Fitting a nanobody to the helices of a DUF4351 protein

How does a binder cover greasy side chains without stranding the polar groups beside them? That is the problem posed by this DUF4351 domain-containing protein from Mycobacteriales, where a largely helical site mixes phenylalanine, valine and leucine with glutamine, lysine and arginine.

Target: MTTAERIEARGEARGEARGLATALLQVLTFKFGRPPAWVANQVRLAPAAQVVEWTTLALSSATLEDVFTEPVVEGSASG

Starting nanobody: QVQLVESGGGLVQAGGSLRLSCAASGSVSSIAAMGWYRQAPGKQRDFLAVILSSGIAFYADSVKGRFTISRDNAKNTAYLQMNSLKVEDTAVYYCAAVLSWTSDDPYWGQGTQVTVSS

Predicted structure:
Amino acid sequence: MTTAERIEARGEARGEARGLATALLQVLTFKFGRPPAWVANQVRLAPAAQVVEWTTLALSSATLEDVFTEPVVEGSASG
Amino acid sequence: QVQLVESGGGLVQAGGSLRLSCAASGSVSSIAAMGWYRQAPGKQRDFLAVILSSGIAFYADSVKGRFTISRDNAKNTAYLQMNSLKVEDTAVYYCAAVLSWTSDDPYWGQGTQVTVSS
């Protein structure tokens, strides 16, 4: 594999993931309204396989919270 | 202000087909996504399909392979082709549309009744 082929393959994978993320955010907006920033950030940074999995789940879910779990922050875990 | 009007509902025998239309009118420059839900009596409203302005479509598992969503962006109209209809498909069918990707709430049509008889 040449250096040019590796660069092209990486660009294509990033483009695919970005396209899939855009479609997922559109599906989420349609079903649940504009997603919160933390959801949008996770979707934009995720690899394509994860975005596909979220899309499948979103199509069958009643709420955004069925698809995405807000990260637990240290202060929210009371003793 | 945008209005969505569904049409094409009615009574059909099981195994039959119907085509629903949803026309958007009013102050509409573009529509980011259009889609369909249905609600049977005593049931929650169920997602069926959505089509993005790119033409990419997604379907609920319950209708995949039997229903096809399409859109005509020039007419701001979405269509739902429903084939191999079952009695379980009996419901009020609602069109929904989102005008932009920053929208918090979709626009909804008034619904059209589809009744599938055995």

Every structure and binding effect here is computed, not measured. Numbering is sequential along each chain, not an antibody scheme. Each trial makes swaps in the template, the best binder so far.

Trial 1 changes glycine 35 to phenylalanine in CDR1 and tryptophan 101 to leucine in CDR3. The glycine grazes target Phe30, and the tryptophan rests on target Gln26. Does this improve binding?

Prediction: No, a large regression, with no reliable pose. A ring may not fit where glycine sat, and leucine covers less than tryptophan.

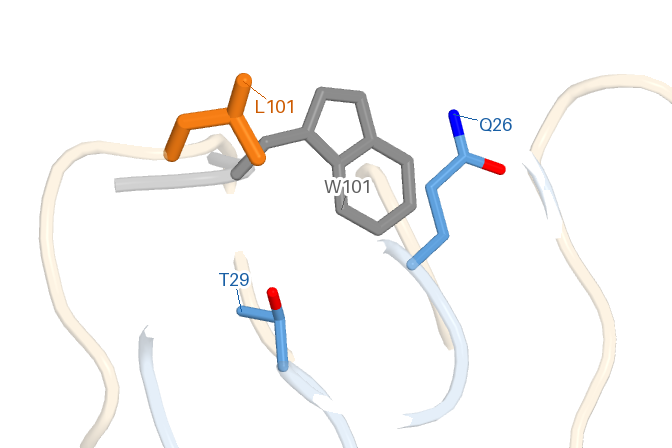
Tryptophan 101 to leucine, overlaid near target Gln26 and Thr29, with the old side chain gray, the new orange and target residues blue. These views use one predicted model apiece and draw its polar contacts as dashes; the description keeps to bonds found in a majority of the models.

Trial 2 pairs phenylalanine 58 to aspartate with tryptophan 101 to leucine. The CDR2 phenylalanine covers target Val27, Thr55 and Leu59, while the tryptophan meets Gln26. Would that be an upgrade?

Prediction: No, a steep downgrade, leaving the placement uncertain. A carboxylate probably suits this greasy patch poorly.

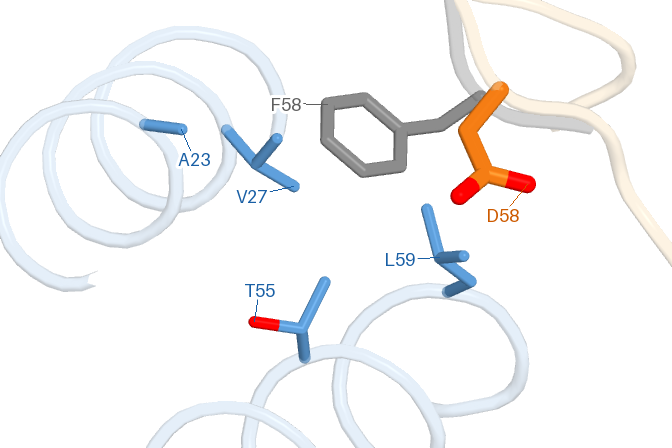
Phenylalanine 58 to aspartate, overlaid near target Val27, Thr55 and Leu59.

Trial 3 takes phenylalanine 58 to asparagine on that same patch, and valine 98 to isoleucine where CDR3 touches target Phe30. How does recognition change?

Prediction: It worsens greatly, and no dependable pose emerges. Even a neutral amide may be a poor substitute for the ring, though isoleucine could also crowd the interface.

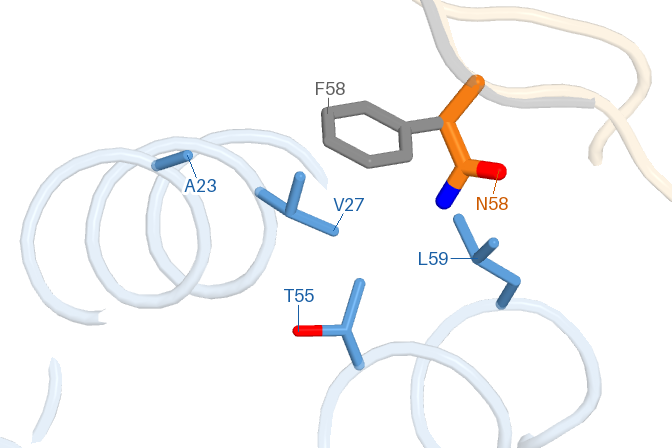
Phenylalanine 58 to asparagine, overlaid near target Val27, Thr55 and Leu59.

Trial 4 swaps valine 50 to leucine and threonine 102 to aspartate. The CDR2 valine lies against target Phe30, and the CDR3 threonine brushes target Arg34. Is binding preserved, improved or reduced?

Prediction: Sharply reduced, without a settled pose. Leucine may be too long here, and a possible charge pair with the arginine brings no rescue.

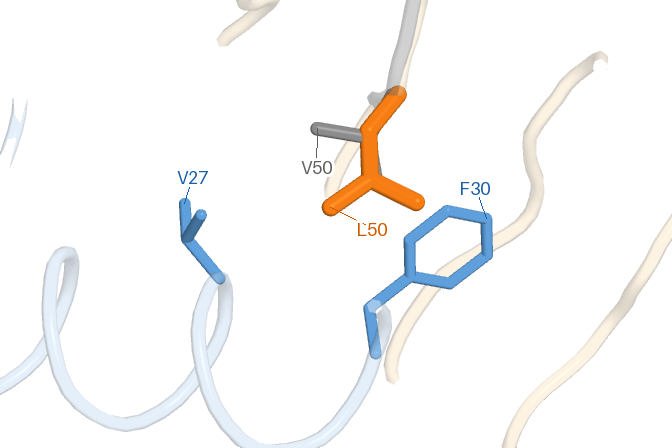
Valine 50 to leucine, overlaid near target Val27 and Phe30.

Trial 5 combines glycine 35 to leucine, beside target Phe30, with serine 103 to asparagine in CDR3. The serine's backbone hydrogen-bonds to that of target Arg34. Does the binder hold on any differently?

Prediction: Yes, it loses much of its hold and has no clear placement. Added bulk at 35 is again a suspect.

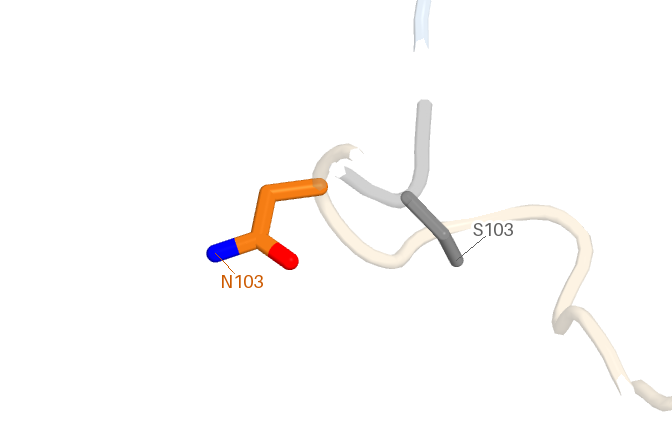
Serine 103 to asparagine, overlaid with no target residue close enough to draw.

Trial 6 changes glycine 35 to methionine and valine 98 to isoleucine, both bordering target Phe30. Is this an improvement?

Prediction: No, a major regression, with the pose unresolved. Both swaps add volume, suggesting little spare room at these positions.

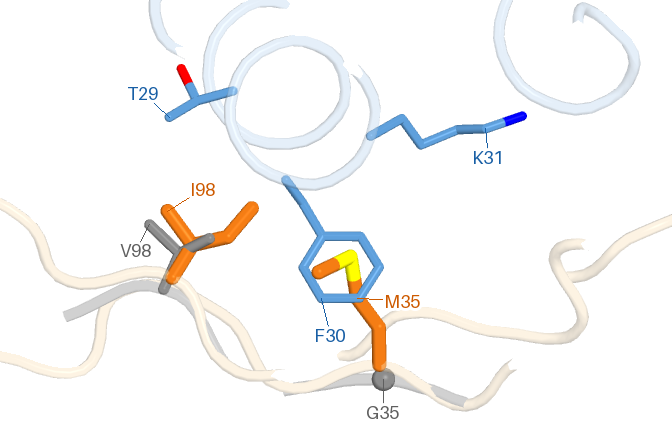
Glycine 35 to methionine and valine 98 to isoleucine, overlaid near target Thr29, Phe30 and Lys31.

Trial 7 tries glycine 35 to threonine, at the edge of target Phe30, and serine 103 to tryptophan, at the backbone link to target Arg34. An upgrade?

Prediction: No, a severe downgrade. The binder docks differently, with Thr35 hydrogen-bonding to target Gln26 and Trp103 lying against target Arg18, Ala21 and Arg44. These contacts apparently cannot replace the original fit.

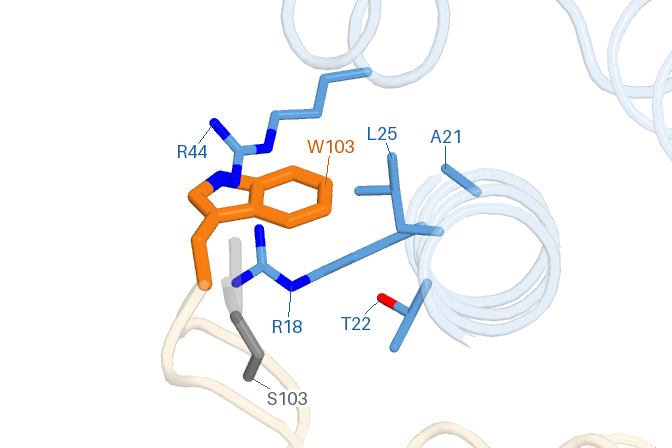
Serine 103 to tryptophan near target Arg18, Ala21 and Arg44, with the old binder laid onto the new pose.

Trial 8 makes phenylalanine 58 to serine, over target Val27, Thr55 and Leu59, and threonine 102 to arginine, at the fringe of target Arg34. What happens to recognition?

Prediction: It worsens badly, with no trustworthy pose. Serine likely leaves the patch uncovered, and the two arginines may repel.

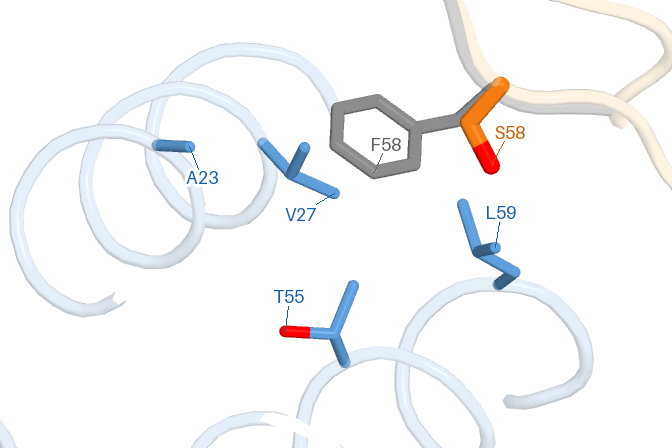
Phenylalanine 58 to serine, overlaid near target Val27, Thr55 and Leu59.

Trial 9 swaps leucine 52 to glutamine and valine 98 to arginine. The CDR2 leucine contacts target Ala23 and Gln26, and the valine contacts target Phe30. Is binding preserved?

Prediction: No, it is greatly reduced. Gln52 hydrogen-bonds to target Gln26 but leaves Ala23, while Arg98 lies along target Thr29 and Phe30 and bonds to their backbone. Binder Trp101 gains contact with Phe30 as Ala96 loses it. The new bonds may not repay the disturbed packing.

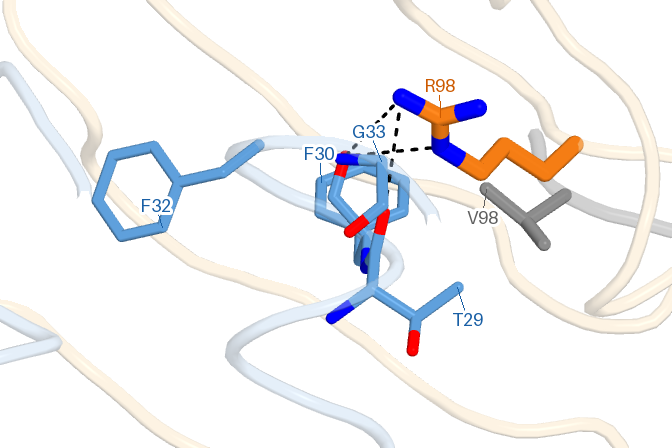
Valine 98 to arginine beside target Thr29 and Phe30.

Trial 10 changes tryptophan 101 to tyrosine and threonine 102 to tyrosine. The first sits on target Gln26, and the second skims target Arg34. Does the grip change?

Prediction: Yes, it weakens, though less drastically than in earlier trials. Tyr101 touches target Leu25 and Gln26, and Tyr102 rests on and hydrogen-bonds to target Arg44. These contacts do not explain the loss.

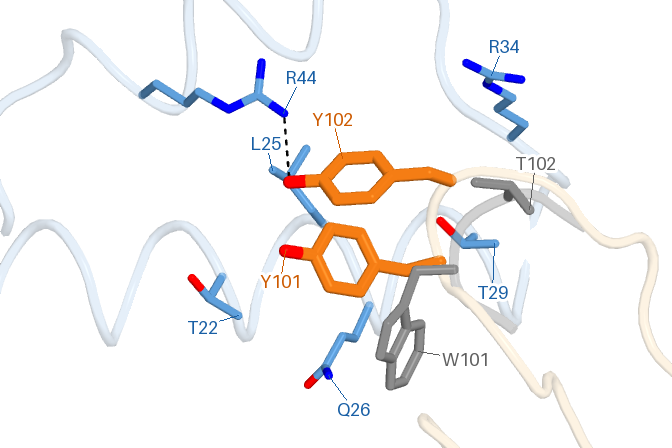
Tryptophan 101 and threonine 102 to tyrosine, near target Leu25, Gln26, Arg34 and Arg44.

Trial 11 joins valine 98 to tyrosine, against target Phe30, with tryptophan 101 to leucine, against target Gln26. Does binding improve?

Prediction: No, it regresses heavily, and the placement is doubtful. Tyrosine may be too large at 98, but every pairing with Leu101 has also fared badly.

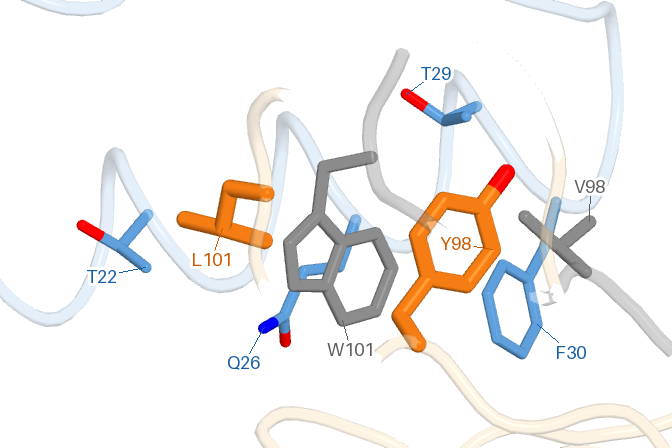
Valine 98 to tyrosine and tryptophan 101 to leucine, near target Gln26, Thr29 and Phe30.

Trial 12 takes leucine 52 to tryptophan, on target Ala23 and Gln26, and tyrosine 59 to phenylalanine, where CDR2 just reaches the target's Leu59. Would this be an upgrade?

Prediction: No, a large downgrade, without a convincing pose. The indole may be too broad to sit against the helix.

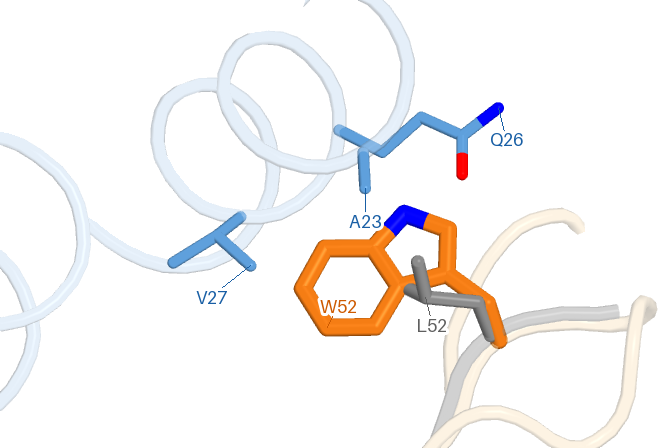
Leucine 52 to tryptophan, overlaid near target Ala23, Gln26 and Val27.

Trial 13 swaps alanine 96 to leucine and serine 103 to histidine in CDR3. The alanine touches target Phe30, and the serine bonds to target Arg34 through its backbone. How is recognition altered?

Prediction: It becomes far worse, with no firm pose. Leucine's branched shape may crowd Phe30, or histidine may unsettle the loop.

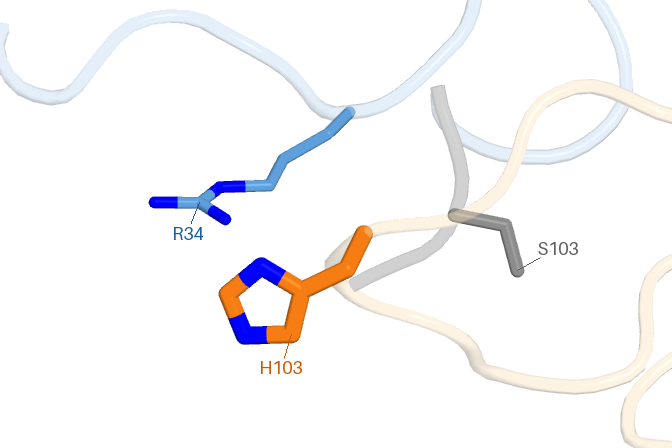
Serine 103 to histidine, overlaid near target Arg34.

Trial 14 changes valine 50 to proline, on target Phe30, and leucine 52 to valine, on target Ala23 and Gln26. Is binding preserved, improved or reduced?

Prediction: Much reduced. Both positions keep their partners, and Pro50 adds target Val27. Binder Tyr37 bonds to the Phe30 backbone, and Asp104 forms a salt bridge with target Arg34. The contacts leave the decline unexplained, although proline may strain its strand.

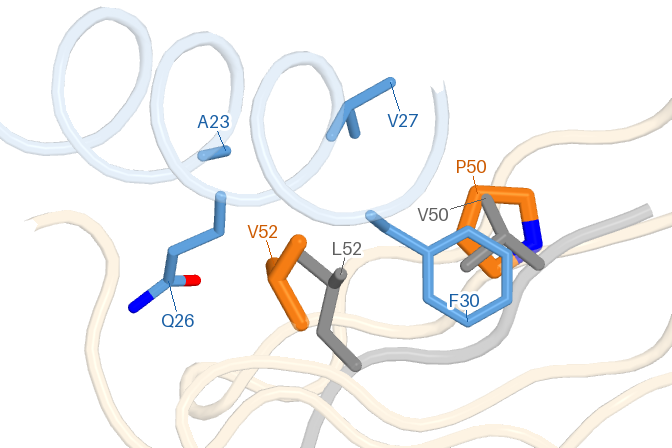
Valine 50 to proline and leucine 52 to valine, near target Ala23, Gln26, Val27 and Phe30.

Trial 15 pairs alanine 33 to glutamate, where CDR1 meets target Phe30, with serine 103 to arginine, at the backbone bond to target Arg34. Does the binder hold differently?

Prediction: Yes, far more weakly, with no reliable placement. Burying a carboxylate against the ring is probably costly, and Arg103 may repel the target's arginine.

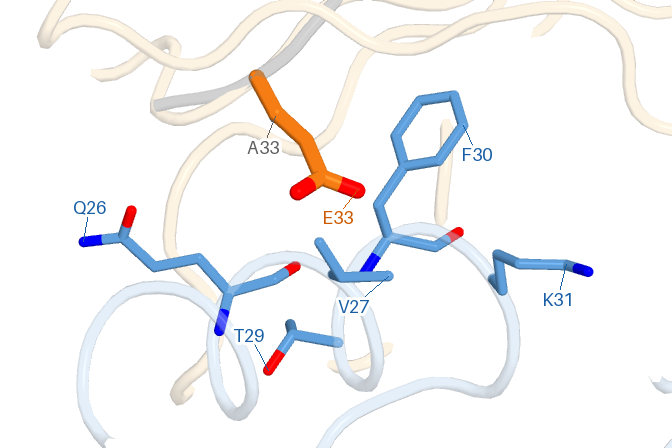
Alanine 33 to glutamate, overlaid near target Gln26, Phe30 and Lys31.

Trial 16 combines alanine 96 to arginine, against target Phe30, with serine 103 to asparagine, at the link to target Arg34. Is this an improvement?

Prediction: Yes, an improvement, and both swaps enter the template. Arg96 keeps the packing and hydrogen-bonds to the Phe30 backbone. Asn103 only brushes Arg34, but binder Thr102 and Asp104 gain hydrogen bonds to it. Arginine's slender stem may suit the ring while its tip reaches a carbonyl near the helix end, though neither swap is tested alone.

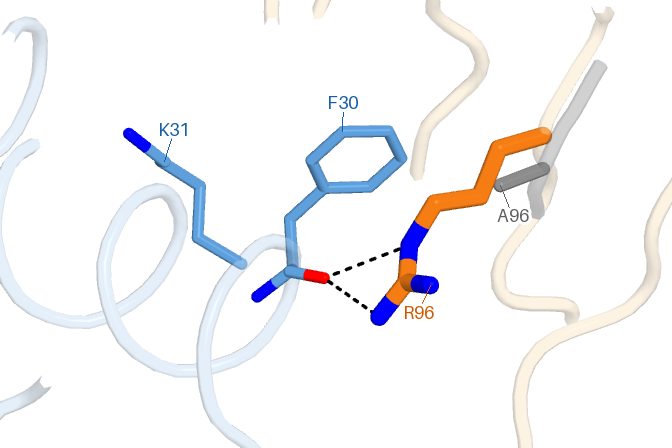
Alanine 96 to arginine beside target Phe30 and Lys31.

Trial 17 makes tyrosine 59 to tryptophan and arginine 96 to valine. The tyrosine grazes the target's Leu59, while the arginine both touches and bonds to target Phe30. An upgrade?

Prediction: No, a steep downgrade. Trp59 finds no lasting contact, and Val96 touches Phe30 without the hydrogen bond. Binder Asp104 loses its bond to target Arg34, although Ala32 and Val98 reach target Gln26 and Thr29 respectively. Packing alone may be worth less at 96.

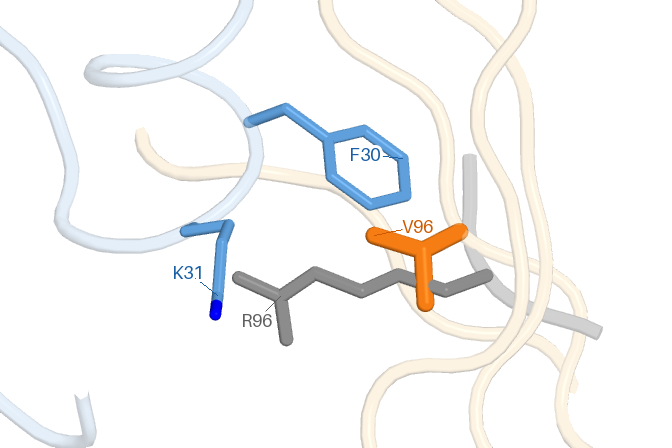
Arginine 96 to valine beside target Phe30 and Lys31.

Trial 18 swaps alanine 32 to serine and alanine 33 to asparagine in CDR1. The first has no consistent contact, and the second lies on target Phe30. How does recognition respond?

Prediction: It improves, and the template takes both swaps. Ser32 grazes target Gln26, and Asn33 stays on Phe30. Binder Arg96 adds a bond to the target's Lys31 backbone, Val98 reaches Thr29 and Trp101 reaches Thr22, while Thr102 and Asp104 lose their bonds to Arg34. The gain may come from a subtle reseating of the loops.

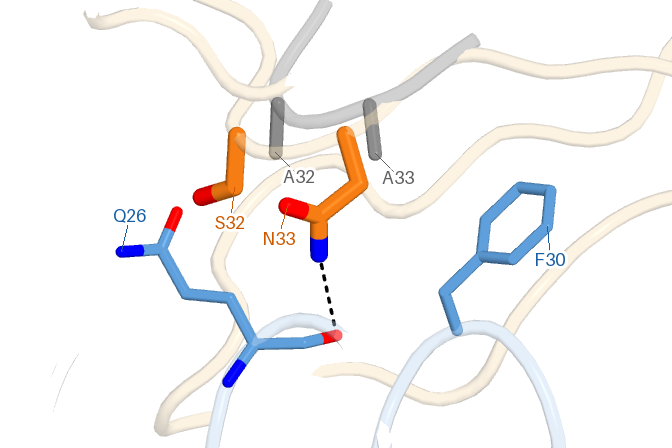
Alanine 32 to serine and alanine 33 to asparagine, near target Gln26 and Phe30.

Trial 19 changes glycine 35 to tyrosine, beside target Phe30, and aspartate 105 to serine in CDR3. The aspartate forms a salt bridge with target Arg34 and bonds to its backbone. Is binding preserved?

Prediction: No, it is greatly reduced, and the pose becomes uncertain. Serine cannot keep the charge pair, and tyrosine probably crowds the interface.

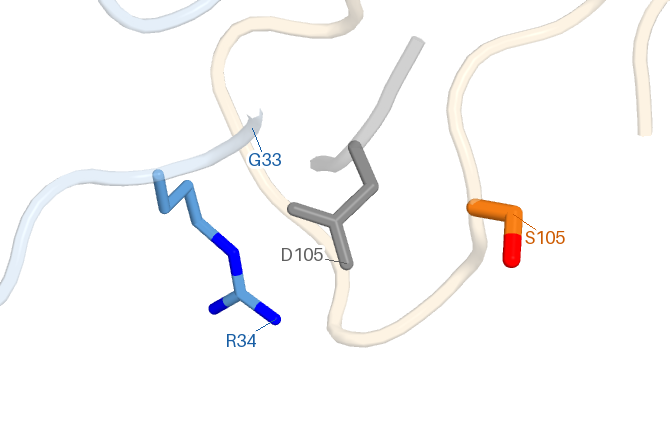
Aspartate 105 to serine, overlaid near target Gly33 and Arg34.

The best design comes from trial 18 and carries Ser32, Asn33, Arg96 and Asn103. It is predicted to bind far better than the start, with a confidently modelled interface.

Final nanobody: QVQLVESGGGLVQAGGSLRLSCAASGSVSSISNMGWYRQAPGKQRDFLAVILSSGIAFYADSVKGRFTISRDNAKNTAYLQMNSLKVEDTAVYYCRAVLSWTNDDPYWGQGTQVTVSS

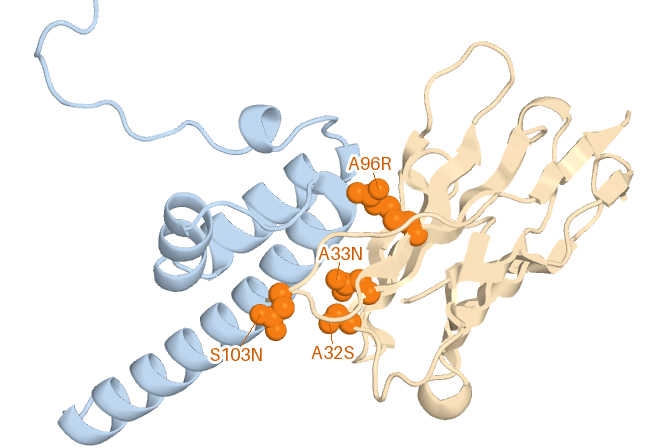
The final complex, with the target pale blue, the binder pale orange and the changed side chains as orange spheres.

What does this target want? The predictions favor a close enclosure of its Phe30 by binder Asn33, Tyr37, Phe47, Val50, Arg96 and Val98, with glycine left at 35 and a side chain at 96 that both packs and bonds to the target's backbone. They favor nonpolar cover along the helices: Leu52 on target Ala23 and Gln26, Phe58 on Val27, Thr55 and Leu59, and Trp101 across Thr22, Leu25, Gln26 and Thr29. At the target's loop, binder Asn103 and the acidic Asp105 hold Arg34, while Pro106 rests on Gly33.

Since all swaps came in pairs, the cautions are inferences. The predictions argue against extra bulk at 35, 50 and 98, a small polar residue at 58, a smaller side chain at 101, and new positive charge near target Arg34.